# Shaping an antibody Fv against a Brochothrix DUF1033 protein

The target is a DUF1033 family protein from Brochothrix: MHWTVIETESFNEPWWFFEDWREDIISERQLATESLALTAYQSAFERLATTYPYHQVKEQQAAFWCEEEKSFCEECDDDLQVFHGLLLLKDGKSS

The starting antibody Fv is: VH: EVKLQESGAELVKPGASVKLSCKASGYTFTKGVMDWVKQRPGQGLEWIGNINPDNGYTNYNEKFKNKATLTVDTSSSTAYMQLSSLTSDDSAVYYCARAPDDDEEEPTQYGRFWGQGTSVTVSS VL: DIVMTQSQKFMSTSVGDRVSITCKASQNVYDLLSWYQQKPGKSPKPLIYWASRRNTGVPDRFTGSRSGTDFTLTISNVQSEDLADYFCEQVLSGKRTFGAGTKLELK

The two are predicted to dock like this:
């Protein structure tokens, strides 16, 4: 069993899992047990929730943002909202 | 061993200010968010706010936004809460509490760590 | 704000009994709920995290469960040292909220 806690920076919330979503990973931590993984997820969650005024949760996934943080999207020819994603995966899969 | 040592009891007059401290040891101070919680005698727990020691960002309960000011001193691994314009309603025990232990080795616990509490008494 | 409701302020029990303490969230908080034990003059002691996971050193007679927005802390075979205040905390939002607590008393 492999438990992974992942942080992303993306133009999309983490739960869409669009093709090449792994290119948006900025942190990846593997944990040996569920207890360690849940603890690491919760610690990161609390840090992100203190840093960003808005967030949304879907089960063991979350997205955090502030309205002012935007980045140029070449394909969109526009500045898009940046989302800070948090994921808990078991064997490479979401819940 | 994670340890949160809070400052000693305070006996203060109405209208004054007090600055409470919470000294952390046994972990990397900047890795854990620090929460502050109020408990009046015989009452439940009220969340005041928290601070991310890495960047100084704070999040406050609106009820306490004009009462409490949270700061950190990373060089001393100490979090502070200043309470202003004290009234008898501010008489309480104040706790600091740290985010769950996420040490990669063996954590001492998976839940939040709490200090021993600081009693503040505002005398009329 | 997310309101956490513990409808029973007091519960009377006897050693050896099974008791259940409830906590209801005003909205879905998923499994982001913790349970604490607090004895007079002491700081809160973490019992349960993630709605159902026992913290280090917590006896297996303590169990946490979730049904939607209803959360339950069950203490089987109550011991005299289990007489305390019990409260829940939601950790879904960046702003924490607590249940008002349930005091477990000896009959």
């Amino acid at each position: 069993m492999h438990w992974t806690v992942i942080e992303t920076e993306s133009f999309n919330e983490p739960w869409w899992f669009f093709e090449d979503w792994r290119e948006d990973i900025i942190s990846e931590r593997q944990l040996a047990t569920e207890s360690l993984a849940l603890t690491a997820y919760q610690s990161a969650f609390e840090r992100l929730a203190t840093t960003y005024p808005y967030h949304q949760v879907k089960e063991q996934q979350a997205a955090f943002w502030c309205e002012e943080e935007k980045s140029f999207c070449e394909e969109c020819d526009d500045d898009l909202q940046v989302f800070h994603g948090l994921l808990l995966l078991k064997d490479g899969k979401s819940s | 061993e994670v340890k949160l040592q809070e400052s000693g009891a305070e006996l203060v007059k109405p209208g004054a200010s007090v600055k409470l401290s919470c000294k952390a040891s046994g972990y990397t101070f900047t890795k854990g968010v620090m929460d502050w919680v109020k408990q009046r005698p015989g009452q439940g727990l009220e969340w005041i706010g928290n601070i991310n020691p890495d960047n100084g960002y704070t999040n406050y309960n609106e009820k306490f936004k004009n009462k409490a000011t949270l700061t950190v001193d990373t060089s001393s691994s100490t979090a502070y809460m200043q309470l202003s314009s004290l009234t008898s309603d501010d008489s309480a025990v104040y706790y600091c509490a740290r985010a769950p232990d996420d040490d990669e080795e063996e954590p001492t616990q998976y839940g939040r760590f709490w200090g021993q509490g600081t009693s503040v008494t505002v005398s009329s | 704000d997310i309101v956490m409701t513990q409808s029973q302020k007091f519960m009377s029990t006897s050693v050896g009994d099974r008791v259940s303490i409830t906590c209801k969230a005003s909205q879905n908080v998923y499994d982001l709920l913790s349970w604490y034990q607090q004895k007079p003059g002491k700081s809160p002691k973490p019992l349960i995290y993630w709605a159902s996971r026992r913290n280090t050193g917590v006896p297996d007679r303590f169990t946490g469960s979730r049904s939607g927005t209803d959360f339950t802390l069950t203490i089987s075979n109550v011991q005299s040292e289990d007489l305390a205040d019990y409260f829940c905390e939601q950790v879904l939002s960046g702003k924490r909220t607590f249940g008002a607590g349930t005091k477990l008393e000896l009959k």

The site centres on a target helix running from E34 to T51, flanked by the strand residue R29 and a strand-and-loop stretch from H55 to Q61. Binder residues always carry VH or VL, and residues without a chain name are the target's. Numbering is sequential along each chain and follows no antibody scheme. All structures and binding effects here are a model's plausible estimates, not measurements.

## VH CDR-H2 and the central helix

Would VH Y57L disrupt predicted binding to the target?

No, modelled binding looks undisturbed. Leucine rests against T51 at the end of the helix, as tyrosine does, so the ring seems dispensable. Some contacts elsewhere fade, including the hydrogen bond from VH N52 to T51. The starting design remains the current lead.

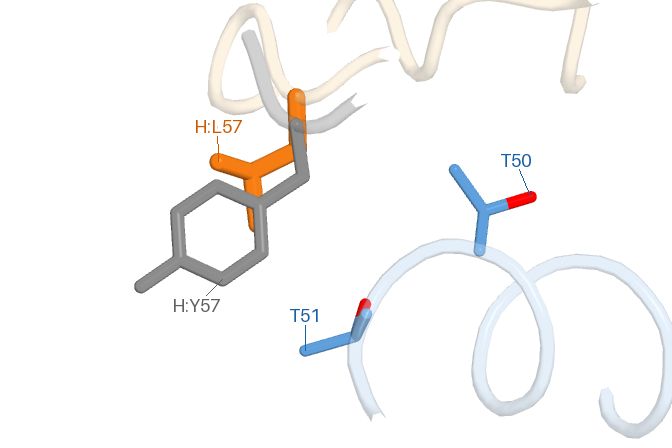
VH Y57L beside T50 and T51, with the old side chain gray, the new one orange and target residues blue. In every panel, a dashed line is a polar contact in that particular model; the text goes by what most predictions agree on, which may be fewer bonds.

How is the computed favourability of binding affected by VL V91D?

It is predicted to fall sharply. The CDR-L3 valine only grazes Q42, F45 and E46, and the mutant cannot be placed reliably on the target. A plausible cause is the cost of burying a carboxylate near acidic E46 and nonpolar F45.

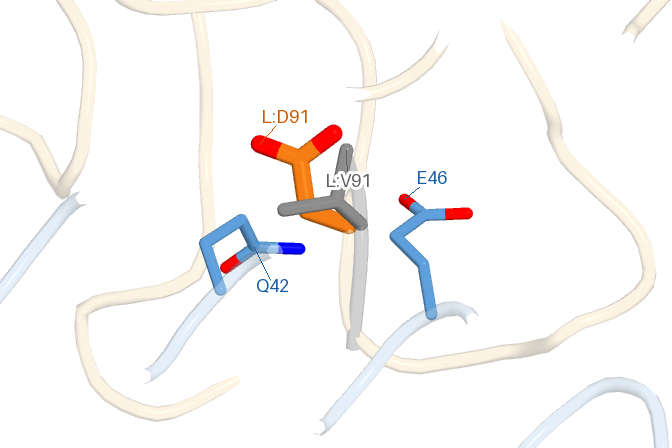
VL V91D with target Q42 and E46.

## CDR-H3 and surrounding loops

Is VH D101S a neutral change as far as modelled binding goes?

No, it is predicted to be beneficial, and this mutant becomes the current lead. Aspartate skims T39, while serine skims T39 and S43. Nearby, VH A99 settles against E46 and VH D102 lets go of S43. The direct contacts explain little, though shedding a charge may help this very acidic loop settle.

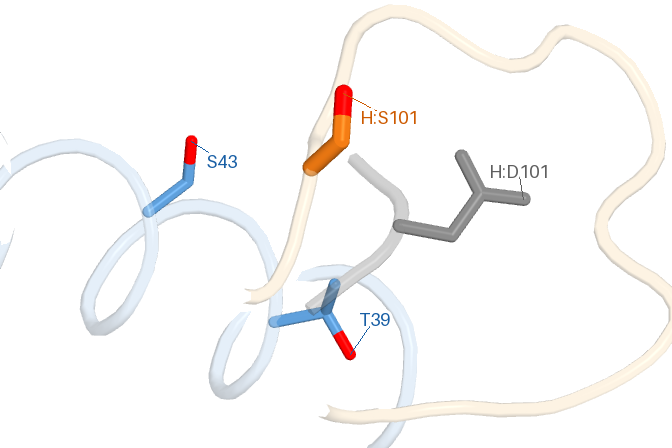
VH D101S with target T39 and S43.

Would VH N59H, VH P100K and VL Y30H together strengthen the predicted grip?

No, the modelled grip is much weaker. VH P100 lies against Q42 and makes a backbone hydrogen bond to S43, whereas lysine only brushes T39 and S43. VL H30 stays against V57 but lacks tyrosine's hydrogen bond to its backbone, and the salt bridge from VH D102 to R29 disappears. These losses may outweigh gains such as VH H59 meeting T50, but no substitution can be blamed alone.

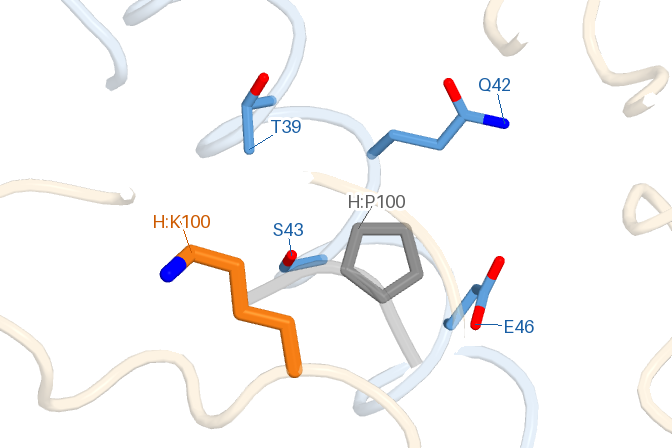
VH P100K with target T39, Q42, S43 and E46.

Does combining VH K31P, VH D102A and VH Y110L help or hurt?

It hurts predicted binding badly. VH A102 keeps the backbone hydrogen bond to R29 and the contact with A40, but has no charge to pair with R29. VH L110 meets T39 where tyrosine meets S35, and VH P31 loses a faint contact with S43. The missing salt bridge is a reasonable suspect, though it is not tested separately.

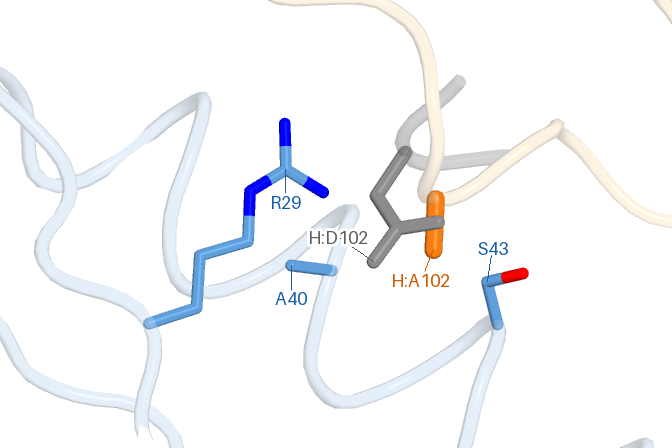
VH D102A with target R29, A40 and S43.

## Around CDR-L2

Does VL W50R undermine what the current lead already does well?

Yes, it severely undermines predicted binding. Tryptophan spans L38, Y41 and Q60, while arginine retains only L38. A flexible, charged side chain probably cannot cover this patch as a broad ring does.

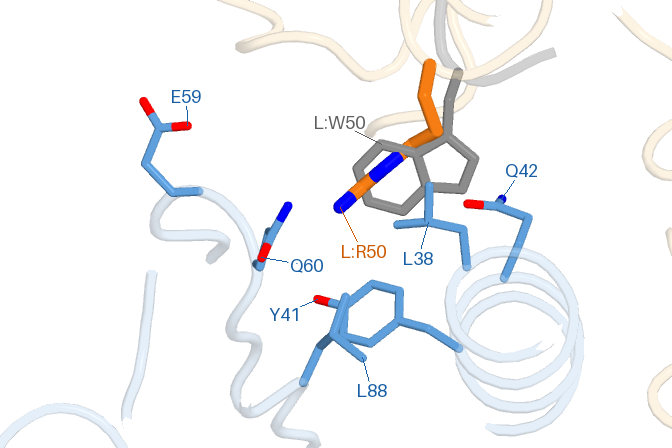
VL W50R with target L38, Y41, Q42, E59, Q60 and L88.

Would VH V33A, VH Y110L and VL Y49R together disrupt binding?

Yes, the predicted disruption is severe. In the current lead, VH V33 leans on R47, VH Y110 lies against S35, and the framework residue VL Y49 hydrogen-bonds to S35 and touches L38. The mutant yields no trustworthy bound arrangement, so its contacts cannot show which substitution matters.

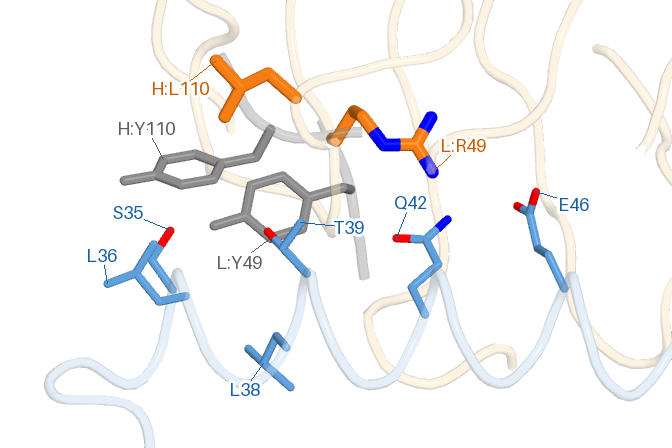
VL Y49R and VH Y110L with target S35, L36, L38, T39, Q42 and E46.

## CDR-H2 and the edges of the site

What happens to the thermodynamic favourability of binding with VH N55R, VH Y57F and VH A99L?

It is computed to go down. VH R55 gives up asparagine's hydrogen bond to T51 and finds no lasting partner. VH F57 adds T50 to its T51 contact, and VH L99 reaches Q42 as well as E46, while VH P100 shifts from Q42 to T39. The extra nonpolar contact apparently fails to repay the lost bond or the rearrangement.

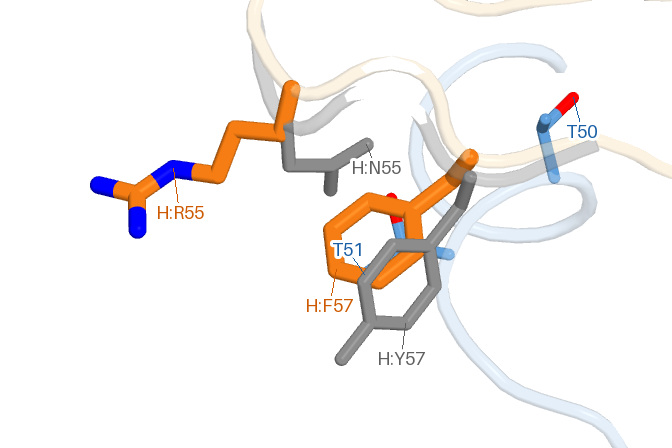
VH Y57F and VH N55R with target T50 and T51.

Is VH N52Q neutral for binding?

Yes, it is predicted to be about neutral, and it is not carried forward. The longer amide still hydrogen-bonds to T51 but rests against R47 instead of T50. Keeping the same polar group may be enough here.

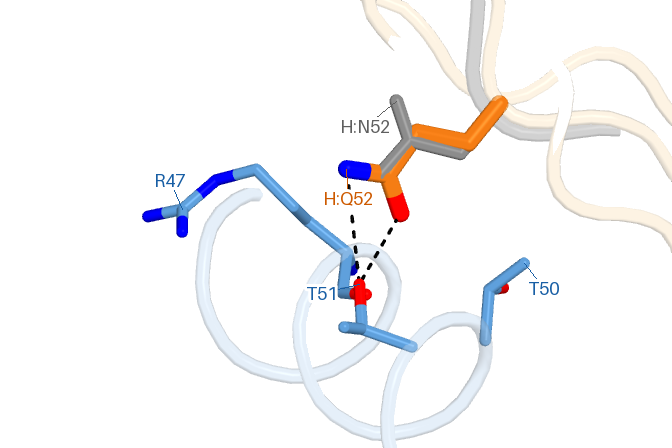
VH N52Q with target R47, T50 and T51.

Would VH Y57K, VL R53F and VL L92V strengthen the binder's hold?

Yes, predicted binding strengthens, and all three pass into the current lead. VL F53 trades arginine's salt bridge with E34 for close contact with E34 and L38. VH K57 still lies against T51, and VL V92 keeps the backbone hydrogen bond to H55 while losing leucine's contact with V57. Covering nonpolar L38 with a ring is an appealing explanation, but the gain belongs to the set.

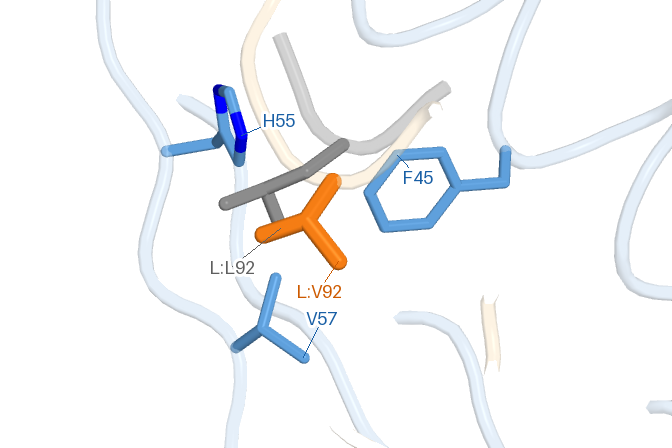
VL L92V with target F45, H55 and V57.

Does VH K57I help or hurt?

Neither, by prediction, so lysine stays. Both side chains sit against T51, while a hydrogen bond from VH N50 to T50 gives way to one from VH N59 to the T50 backbone. Together with VH Y57L, this suggests a tolerant position where charge matters little.

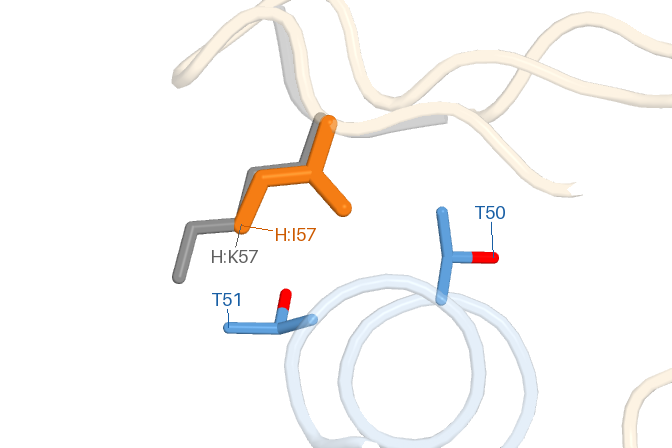
VH K57I with target T50 and T51.

## The VL surface and adjoining VH loops

Does VL L32Y undermine the current lead's hold on the target?

No, it is predicted to build on it, and this mutant becomes the current lead. Leucine at this CDR-L1 position contacts F45. Tyrosine keeps that contact, extends to Y41 and V57, and hydrogen-bonds to Y41 and the E59 backbone. A ring tipped with a hydroxyl seems well suited to this mix of nonpolar surface and polar partners. Elsewhere, VL V91 gains a backbone hydrogen bond to Q42, VH K57 bonds to the T51 backbone, and VH P107 meets L36.

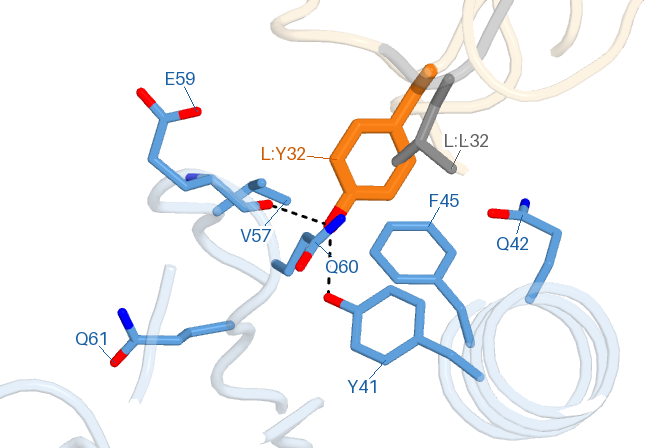
VL L32Y with target Y41, Q42, F45, V57, E59, Q60 and Q61.

Would VL Y49E disrupt binding to the target?

No, computed binding looks much the same, and the current lead keeps its tyrosine. Glutamate loses the hydrogen bond to S35 and makes no persistent contact. That bond may be worth little, or be offset by gains such as a backbone hydrogen bond from VH D102 to R29.

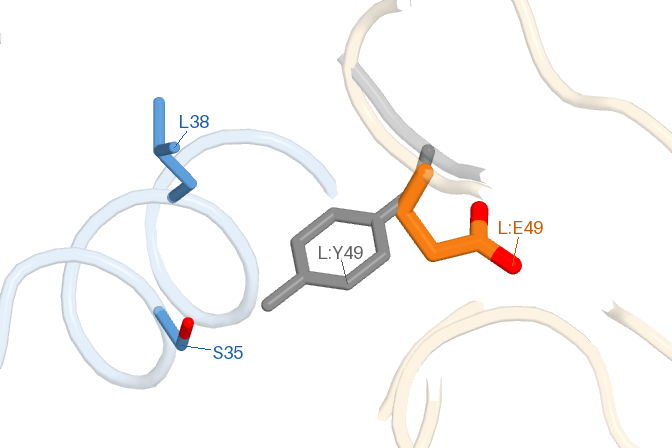
VL Y49E with target S35 and L38.

How do VL Y30N, VL Y32G and VL F53V affect the favourability of binding?

It drops steeply in the prediction. VL G32 loses all of tyrosine's contacts with Y41, F45, V57 and E59. VL N30 only skirts V57 and E59, where tyrosine covers V57 through E59 and bonds to the V57 backbone. VL V53 still touches E34 and L38 and adds S35, so the CDR-L1 losses are the likelier cause.

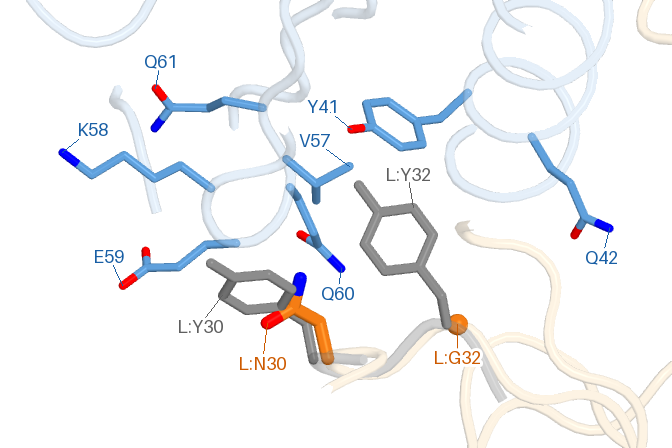
VL Y32G and VL Y30N with target Y41, Q42 and V57 through Q61.

Is VL W50T a neutral change?

No, it is expected to be detrimental. Threonine keeps L38 but loses Y41 and Q60. A small neutral residue forfeits the same contacts as arginine, which points to the value of tryptophan's broad surface.

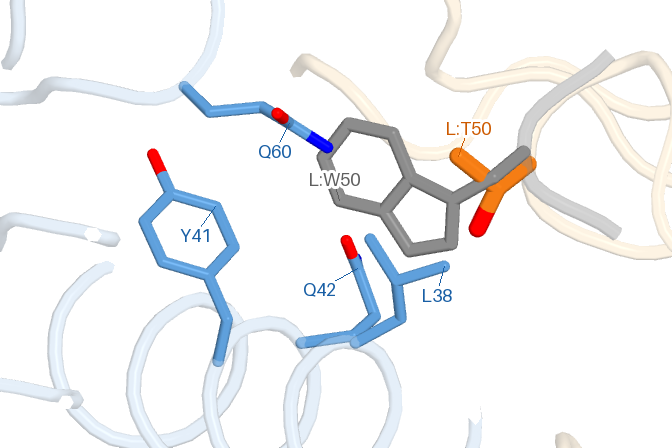
VL W50T with target L38, Y41, Q42 and Q60.

Would VL Y30L, VL V92Y and VL G94V tighten the grip?

No, the predicted grip weakens greatly. VL L30 retains V57 and E59 but loses K58 and the hydrogen bond to the V57 backbone. VL Y92 contacts H55 and V57, as valine now does in the current lead, and VL V94 presses on A49, which glycine hardly reaches. The lost hydroxyl or strain from replacing glycine could be responsible, and this mutant does not separate them.

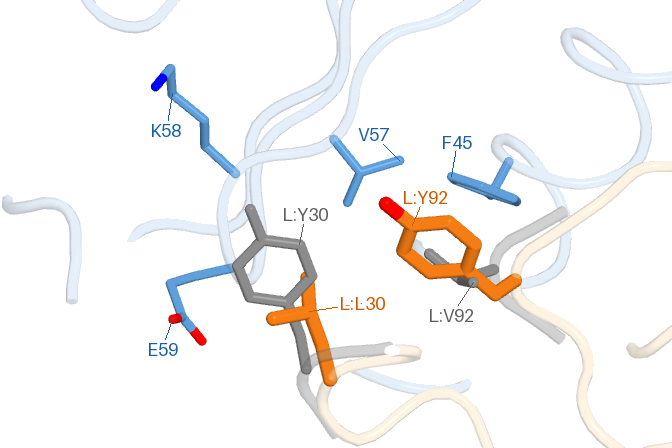
VL Y30L and VL V92Y with target F45, V57, K58 and E59.

Does combining VH N59S, VH P100N and VL W50Q help or hurt?

It hurts modelled binding greatly. VH N100 adds contact with S43 and a backbone hydrogen bond to E46, and VL Q50 bonds to Q42 and Q60, while VH S59 stays marginal near T50. However, the aromatic contact with Y41 is gone, as is the salt bridge from VH R112 to E46. New hydrogen bonds must repay the cost of displacing water, so they may not cover such losses.

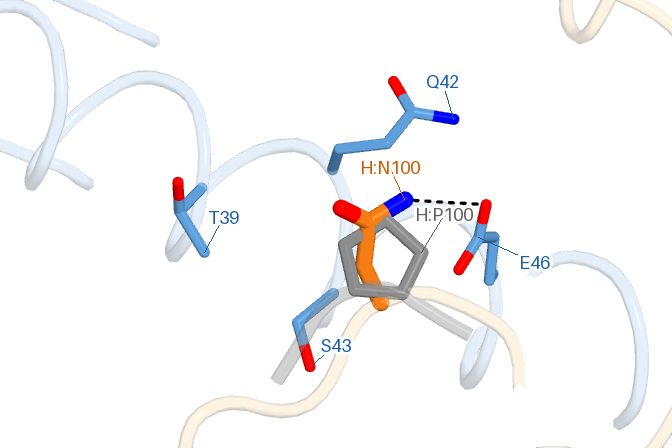
VH P100N with target T39, Q42, S43 and E46.

## The whole interface

The best design overall carries VH D101S, VH Y57K, VL L32Y, VL R53F and VL L92V. It is predicted to bind far better than the starting design, with a confidently modelled interface.

Its sequence is: VH: EVKLQESGAELVKPGASVKLSCKASGYTFTKGVMDWVKQRPGQGLEWIGNINPDNGKTNYNEKFKNKATLTVDTSSSTAYMQLSSLTSDDSAVYYCARAPSDDEEEPTQYGRFWGQGTSVTVSS VL: DIVMTQSQKFMSTSVGDRVSITCKASQNVYDYLSWYQQKPGKSPKPLIYWASFRNTGVPDRFTGSRSGTDFTLTISNVQSEDLADYFCEQVVSGKRTFGAGTKLELK

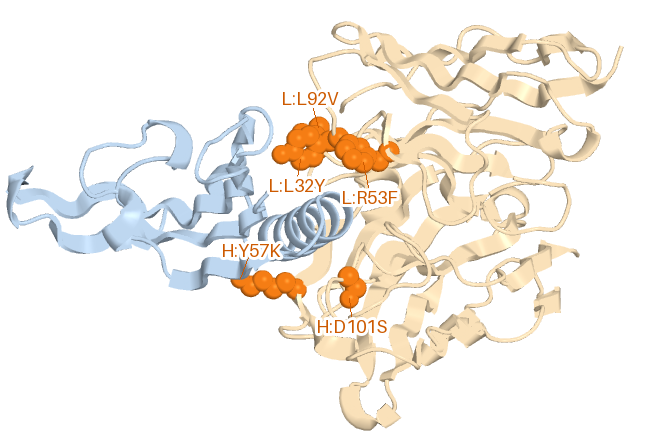
The final complex, with the target pale blue, the binder pale orange and side chains that differ from the start as orange spheres.

The predictions favour aromatic VL side chains over the patch formed by L38, Y41, F45 and V57 through Q60. Single substitutions give the clearest support to VL Y32, with its ring and hydroxyl, and to the broad VL W50. Support for VL Y30 at the V57 backbone and VL F53 over L38 comes only from combined changes.

In CDR-H3, the predictions prefer VH S101 to aspartate. Less directly, they favour keeping VH P100 against Q42 and S43, acidic VH D102 opposite R29, and basic VH R112 opposite E46, which also pairs with VL R96. VH positions 52 and 57 allow some variation near T51.

The predictions argue against aspartate at VL position 91, against replacing the ring of VL W50, and against combinations that strip the CDR-L1 tyrosines or trade aromatic cover and salt bridges for extra hydrogen bonds.